# Reading a minibinder interface on a blue copper domain

The target is a blue (type 1) copper domain-containing protein from an Anaerolineae bacterium. Its binding site is formed by loops that mix charged and hydrophobic side chains.

Target sequence: MMLNRRELLAMIGIGVGGLVTGCGTSREPNYTVVIRNAAVFDPATLVVPVGSVVAWHNRADRVHTITADPAQAQLPARVILPPGVTPFDSGNVFAGERWVYRFETPGTYVYFCRYHELDEMLGAITVVA

The 63-residue binder meets these loops with two helices.

Starting sequence: SKLPIILSIIEQIEFVIKTARRAIRRARNGGESEENRKAIALDLKKIAHYLKNIPELIKALLQ

This is the structural model for those sequences.
């Protein structure tokens, strides 16, 4: 079993972390999206408060990406970012691994997997103020 | 494990083959309608997309 950063921190600092860092600046994920063998993001749509940390867990047996970057898209019109947000790309998220992102800007984000873009592997996050 | 990367490469190859067979079938059977021409063009675009993904996954495999 691979210990990720979140699991390790929970094991070591459960009682101490809660007392010291309760200010809401934590990188601990608030929300989870699972990548499944059917090449889907689950849930496909998610609504989160601004400042939320979302983790994508790849539970599929394939490599996937979380990409919100029109420059990397074959169909750039499908990609949505709020004005002023820097496009992002996880790179390869290997089977059994995870990727996290903190959403600082309200608005709608529509992202895709680069390997399955034309198979409509899309997800959406709506970030509310 | 590198097996999921190998599976991803195989999957993109399978997409190329499946899409190519469909494009050939359309070229043989569908006539010269604008609708059929657009469908073939989309298939060719999909093939190019899948072919572009394969080197990227091979690079990941060789790391």
């Amino acid at each position: 079993m691979m210990l990720n950063r979140r699991e390790l921190l929970a094991m070591i600092g459960i009682g101490v972390g809660g007392l010291v860092t309760g200010c809401g600046t934590s990188r601990e994920p608030n929300y989870t999206v699972v990548i499944r063998n059917a090449a889907v993001f689950d849930p496909a749509t998610l609504v989160v408060p601004v400042g939320s940390v979302v983790a994508w867990h790849n539970r599929a047996d394939r490599v996937h990406t979380i990409t919100a970057d029109p420059a990397q898209a074959q169909l750039p019109a499908r990609v949505i970012l709020p004005p002023g947000v820097t496009p992002f790309d996880s790179g390869n998220v290997f089977a059994g691994e995870r990727w996290v992102y903190r959403f600082e800007t309200p608005g709608t984000y529509v992202y895709f997997c680069r390997y399955h873009e034309l198979d409509e592997m899309l997800g959406a996050i709506t970030v509310v103020a | 494990s590198k097996l999921p990367i190998i599976l991803s490469i195989i999957e993109q190859i399978e997409f190329v083959i499946k899409t190519a067979r469909r494009a050939i079938r359309r070229a043989r059977n569908g006539g010269e309608s604008e609708e059929n021409r657009k469908a073939i063009a989309l298939d060719l675009k999909k093939i190019a997309h899948y072919l572009k993904n394969i080197p990227e996954l091979i690079k990941a495999l060789l790391q």

All structures and changes in binding here come from prediction, not experiment. Residues named with numbers up to 60 are the binder's, and those from 61 upward are the target's. Each variant is compared with the parent sequence, the leading design at that point.

## The rim and the charged contacts

Problem: How do P4N and H49R together affect binding?

Solution: The pair is predicted to be damaging. N4 keeps the contact with A95 and adds a hydrogen bond to the D61 backbone. R49 gains a salt bridge to E117 and a hydrogen bond to the Q72 backbone, but gives up histidine's contacts with Q74 and the R114 backbone. The new polar contacts may not repay those losses.

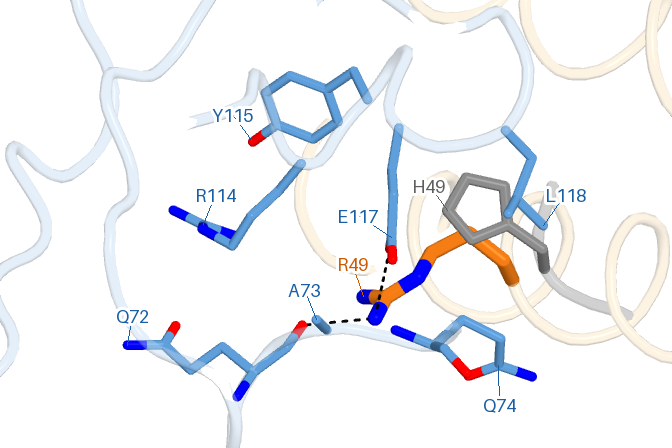
H49R near target Q72, Q74, R114, E117 and L118, with the old side chain gray, the new one orange and target residues blue. Dashes in these pictures mark polar contacts in a single prediction; only those that persist from model to model count as bonds in the text.

Problem: What follows from E11L with E56W?

Solution: This variant is far less likely to bind, by the model. E11 normally pairs with R62 and hydrogen-bonds to H116, while E56 does the same with R114 and Y115. Hydrophobic replacements cannot form those salt bridges, which may be why no reliable pose emerges.

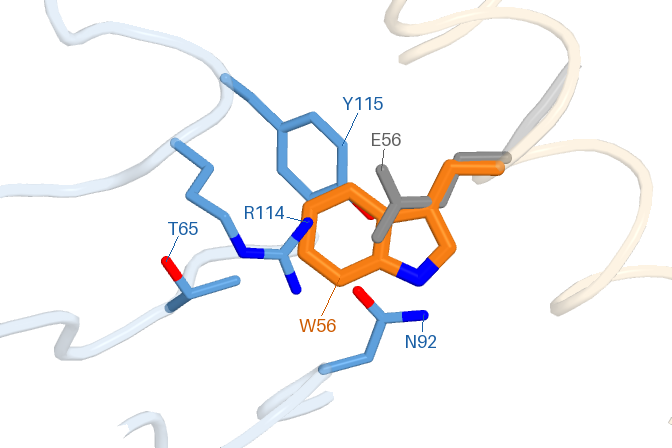
E56W, overlaid on the earlier pose, near target N92, R114 and Y115.

Problem: What about S8D with E56K?

Solution: These replacements are expected to reduce affinity sharply. The model cannot place the binder with confidence. Plausibly, aspartate is hard to accommodate where S8 hydrogen-bonds to the V63 backbone, and K56 brings a positive charge toward R114.

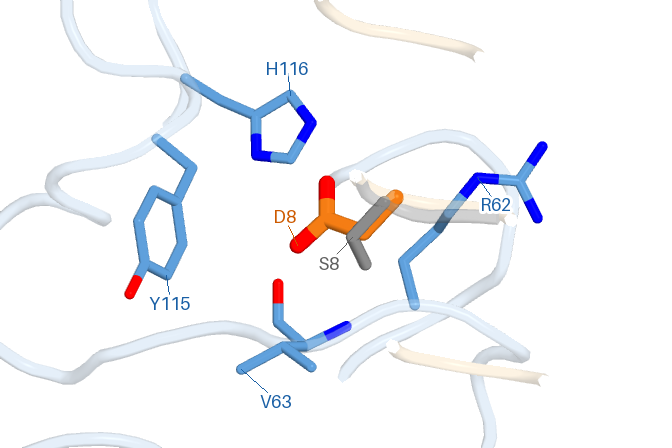
S8D, overlaid on the earlier pose, near target R62, V63, Y115 and H116.

Problem: What does Y50H do on its own?

Solution: It is predicted to be advantageous. Histidine keeps tyrosine's hydrogen bond to D119, and binder K46 gains a salt bridge to the same aspartate, perhaps because the smaller ring leaves room. This variant becomes the parent sequence.

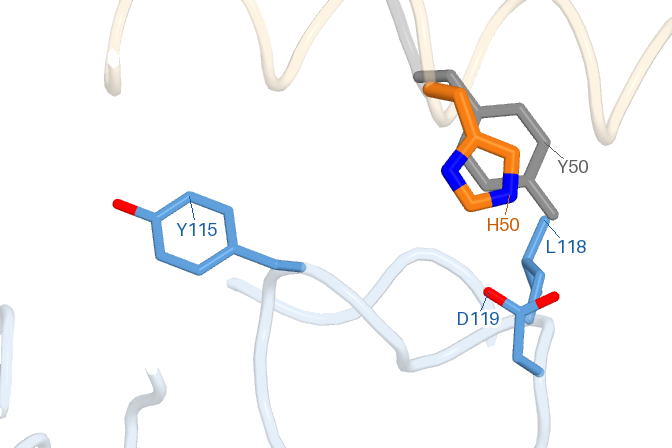
Y50H beside target Y115, L118 and D119.

Problem: How does F15Y combined with E56H fare?

Solution: Binding becomes less likely, by the model. Y15 rests against H116 and D119 just as phenylalanine does. H56 loses the bonds to R114 and Y115 and only grazes the tyrosine, though the two replacements' effects cannot be separated.

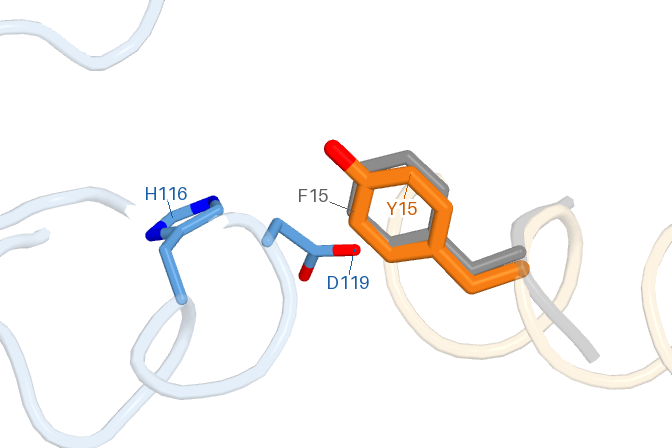
F15Y beside target H116 and D119.

Problem: What happens with P4S and E56A?

Solution: The pair is predicted to be tolerated, with about the same binding. Position 4 moves from A95 to R62, and A56 makes no lasting contact. Binder L7 also leaves R62, and L57 leaves V63. The contacts do not explain why these losses cost so little, but E56 appears dispensable in this setting. The parent sequence stays.

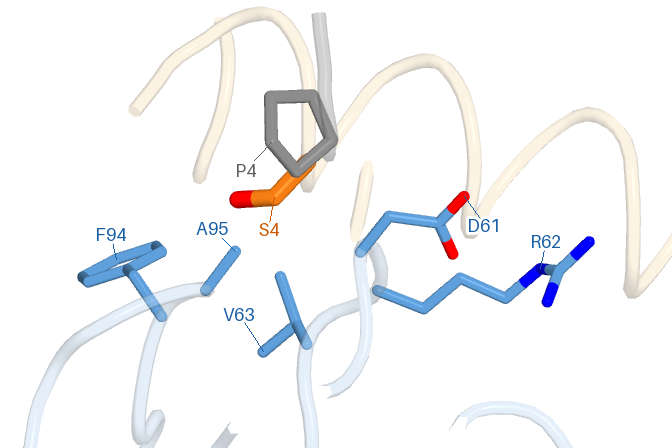
P4S near target D61, R62, V63, F94 and A95.

Problem: What is the effect of L7R with F15K?

Solution: They are expected to enhance affinity. L7 only leans on R62, whereas R7 also reaches D61 and forms a salt bridge. K15 exchanges packing on H116 and D119 for a salt bridge to D119. Each puts a positive charge beside a target aspartate, so either or both may help, and both enter the parent sequence.

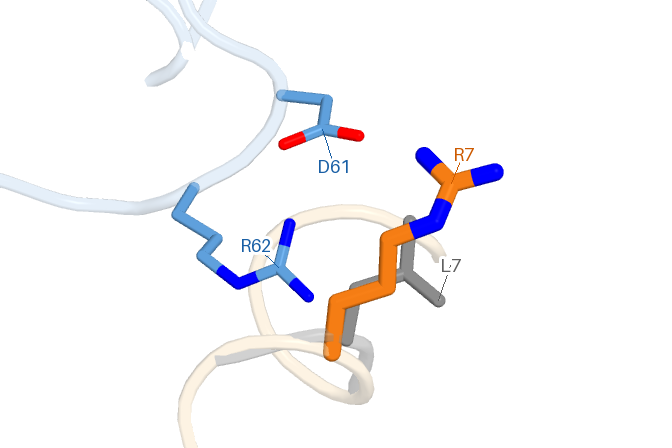
L7R beside target D61 and R62.

## Along the second helix

Problem: How does the binder respond to E56Y and L57K?

Solution: The variant is predicted to be severely damaging. No dependable pose is found. Tyrosine cannot form the salt bridge to R114, and lysine probably suits the hydrophobic surface of V63 and Y115 poorly compared with L57.

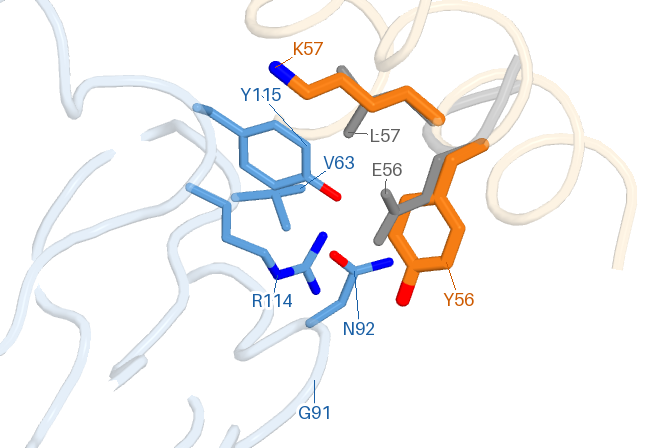
E56Y and L57K, overlaid on the earlier pose, near target V63, N92, R114 and Y115.

Problem: What comes of E35R with K59E?

Solution: These charge reversals are expected to reduce affinity. Neither position holds a steady contact with the target before or after, so the contacts offer no explanation.

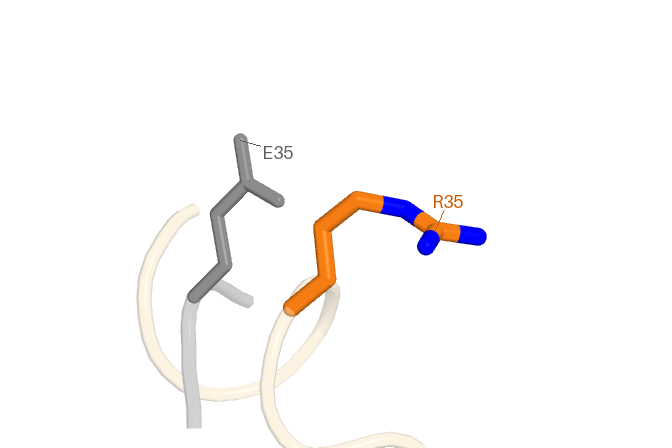
E35R, with no target residue close enough to be shown.

Problem: What results from K46R together with H50Y?

Solution: The variant is more likely to bind, by the model. R46 lies against L118, as lysine does. In the current parent sequence H50 only brushes Y115, whereas Y50 hydrogen-bonds to D119 and packs against it; binder K15 now packs there too. Since the reverse replacement, Y50H, is favored earlier, the preferred ring may depend on its neighbors. Both replacements are carried forward.

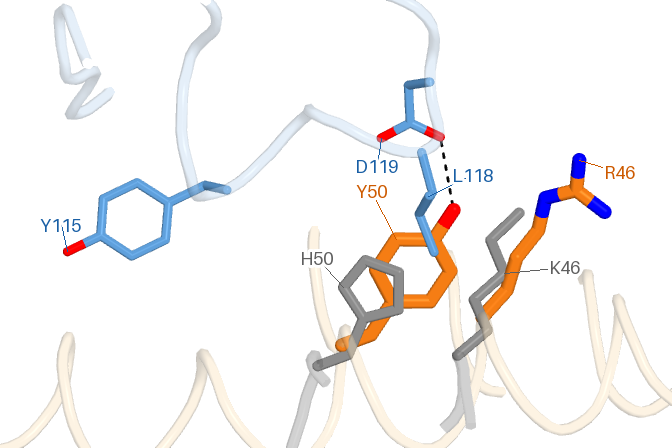
K46R and H50Y near target Y115, L118 and D119.

## Around target R62, V63 and Y115

Problem: What does S8Q alone do?

Solution: It is predicted to be damaging. Glutamine keeps serine's contacts with V63 and adds one with R62. However, P4 loses A95, I5 loses V63 and R7 stops packing on D61, suggesting that the longer side chain nudges the first helix away.

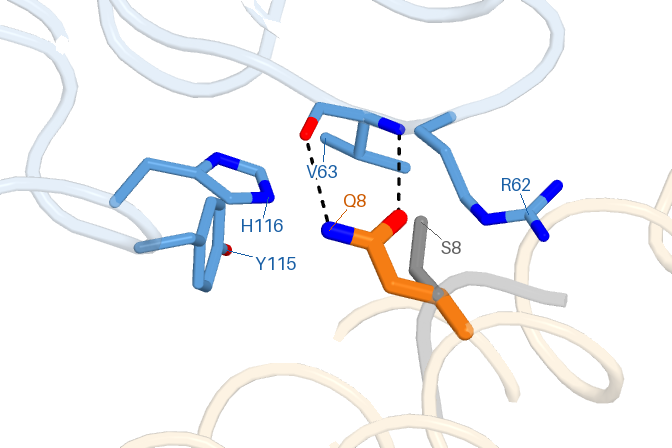
S8Q near target R62, V63, Y115 and H116.

Problem: How does E11Q with E56A turn out?

Solution: A large reduction in affinity is expected. Q11 still hydrogen-bonds to H116 but cannot form a salt bridge with R62, and A56 has no steady contact. The binder shifts, with S8 and L57 leaving V63 and A60 leaving F94. The earlier tolerance of E56A points toward the charge at 11, although losing both salt bridges may be what matters.

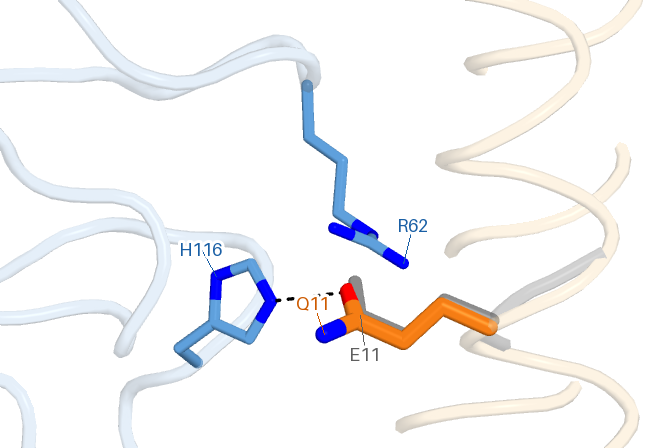
E11Q beside target R62 and H116.

Problem: What do Q12R and N53D do together?

Solution: They make binding much less likely, by the model. R12 keeps the hydrogen bond to the Y115 backbone, and D53 stays on Y115 while gaining a salt bridge to R114. Elsewhere, like charges draw close, R7 to R62 and E11 to D119, and I5, K15 and H49 lose packing. These disturbances seem to outweigh the new bridge.

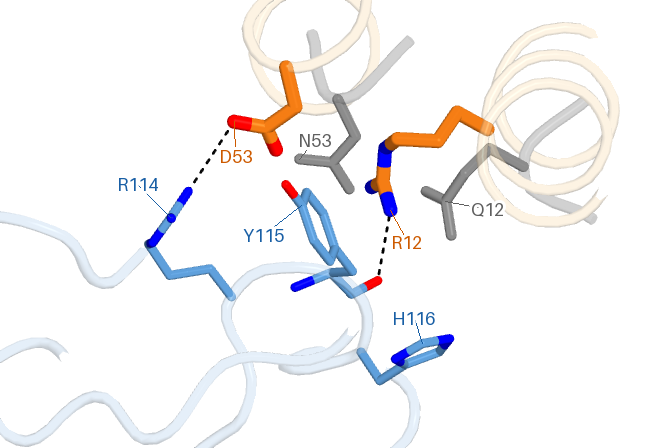
Q12R and N53D near target R114, Y115 and H116.

Problem: How do E11F and L57Y affect binding?

Solution: The pair is predicted to be highly damaging. F11 touches R62 but loses the salt bridge and the hydrogen bond to H116, and Y57 keeps only Y115. I5 and S8 also come off V63, and Q12 loses its backbone hydrogen bond, so the rings may keep the helices from settling.

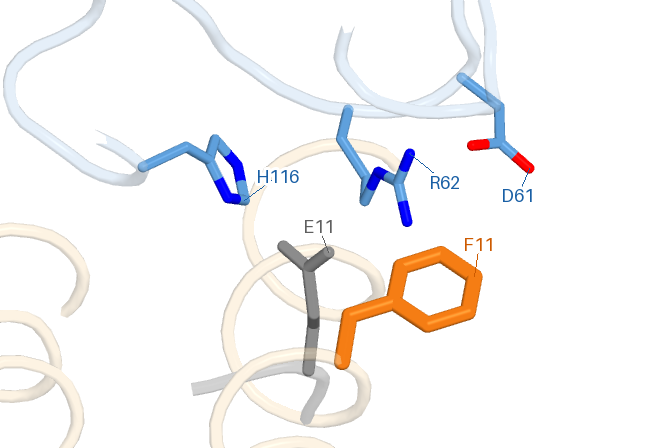
E11F near target D61, R62 and H116.

Problem: What is the outcome of Q12K with L57F?

Solution: This variant is expected to reduce affinity greatly. K12 retains the bond to the Y115 backbone, and F57 still covers V63 and Y115. Yet I5 and S8 lose V63, and K15 no longer packs on D119. Extra bulk or charge could be displacing the first helix.

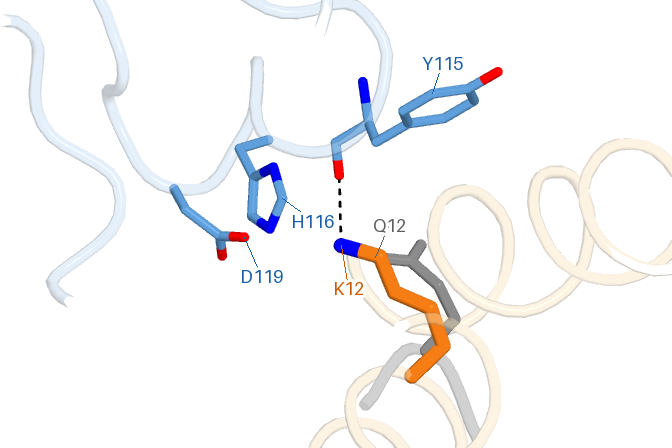
Q12K near target Y115, H116 and D119.

## The flanking loops and the hydrophobic patch

Problem: What follows from R7Y with Y50F?

Solution: The variant is far less likely to bind, by the model. Y7 lies against D61 and R62 without a salt bridge. F50, lacking a hydroxyl, loses D119 and only skims L118, while E11 approaches the like-charged D119. Giving up polar partners for both aspartates is a plausible cause.

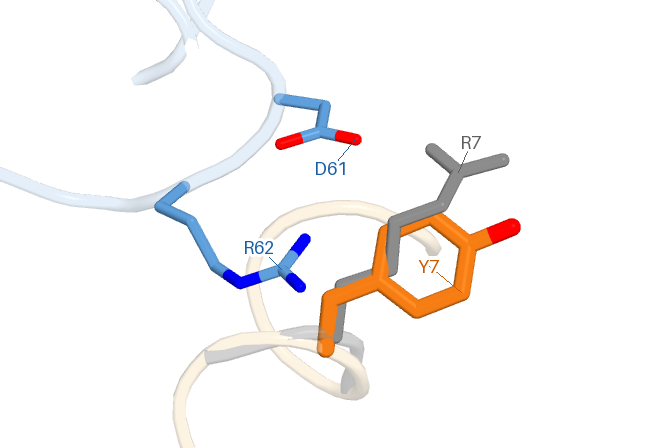
R7Y beside target D61 and R62.

Problem: How do K45S and A60W fare?

Solution: They are predicted to be strongly damaging. Position 45 makes only glancing contact with either side chain. W60 keeps alanine's contact with F94 and adds N92, but I5 loses V63. The large ring may act as a wedge, though it is not tested alone.

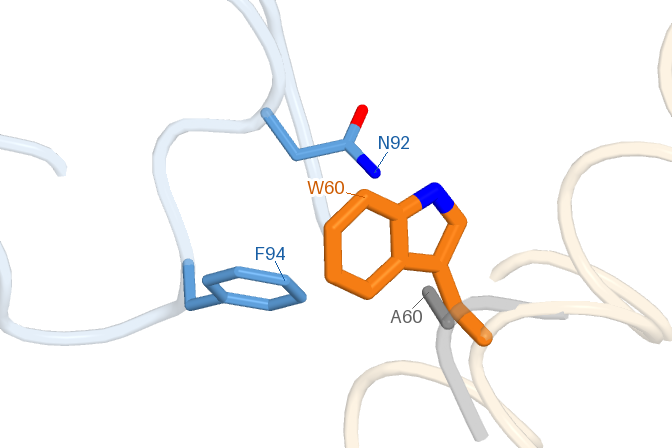
A60W beside target N92 and F94.

Problem: What does L57D do by itself?

Solution: It is expected to reduce affinity drastically. The model finds no trustworthy pose. Aspartate replaces leucine's nonpolar contact with V63 and Y115 with a charge that is probably costly to bury.

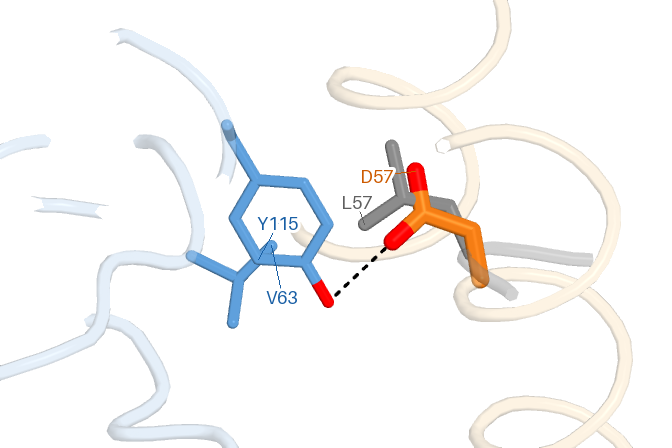
L57D, overlaid on the earlier pose, near target V63 and Y115.

## What this target wants

The best design overall carries L7R, F15K and K46R, with position 50 back to tyrosine. It is predicted to bind far better than the start, through a confidently modelled interface.

Final sequence: SKLPIIRSIIEQIEKVIKTARRAIRRARNGGESEENRKAIALDLKRIAHYLKNIPELIKALLQ

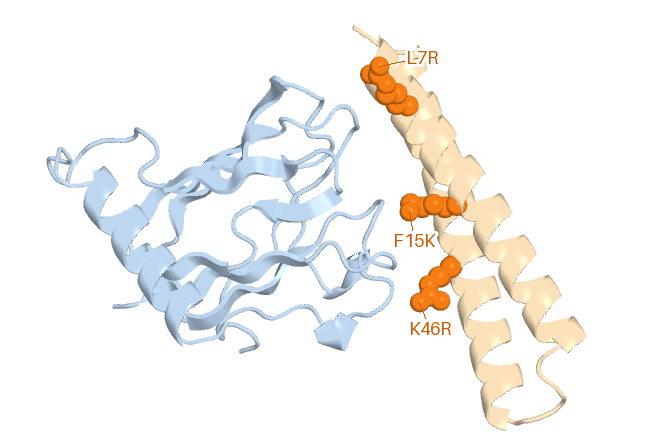
The final complex, with the target pale blue, the binder pale orange and side chains that differ from the start as orange spheres.

The predictions favor a snug center over target V63, F94 and Y115, made from binder I5, a small S8, L57 and A60. Neutral polar Q12 and N53 meet Y115, while R46 and H49 cover L118.

Around that center, they favor complementary charges: R7 for target D61, E11 for R62 and K15 for D119. Position 50 suits a ring able to hydrogen-bond to D119. E56 pairs with R114, although alanine is tolerated there in one setting.

The predictions argue against a negative charge at 57 and a longer side chain at 8. Less certainly, because the replacements come in pairs, they disfavor neutralizing E11, placing a positive charge at 12, or adding bulk at 57 or 60. A new contact is a poor guide when neighboring residues lose their hold on V63.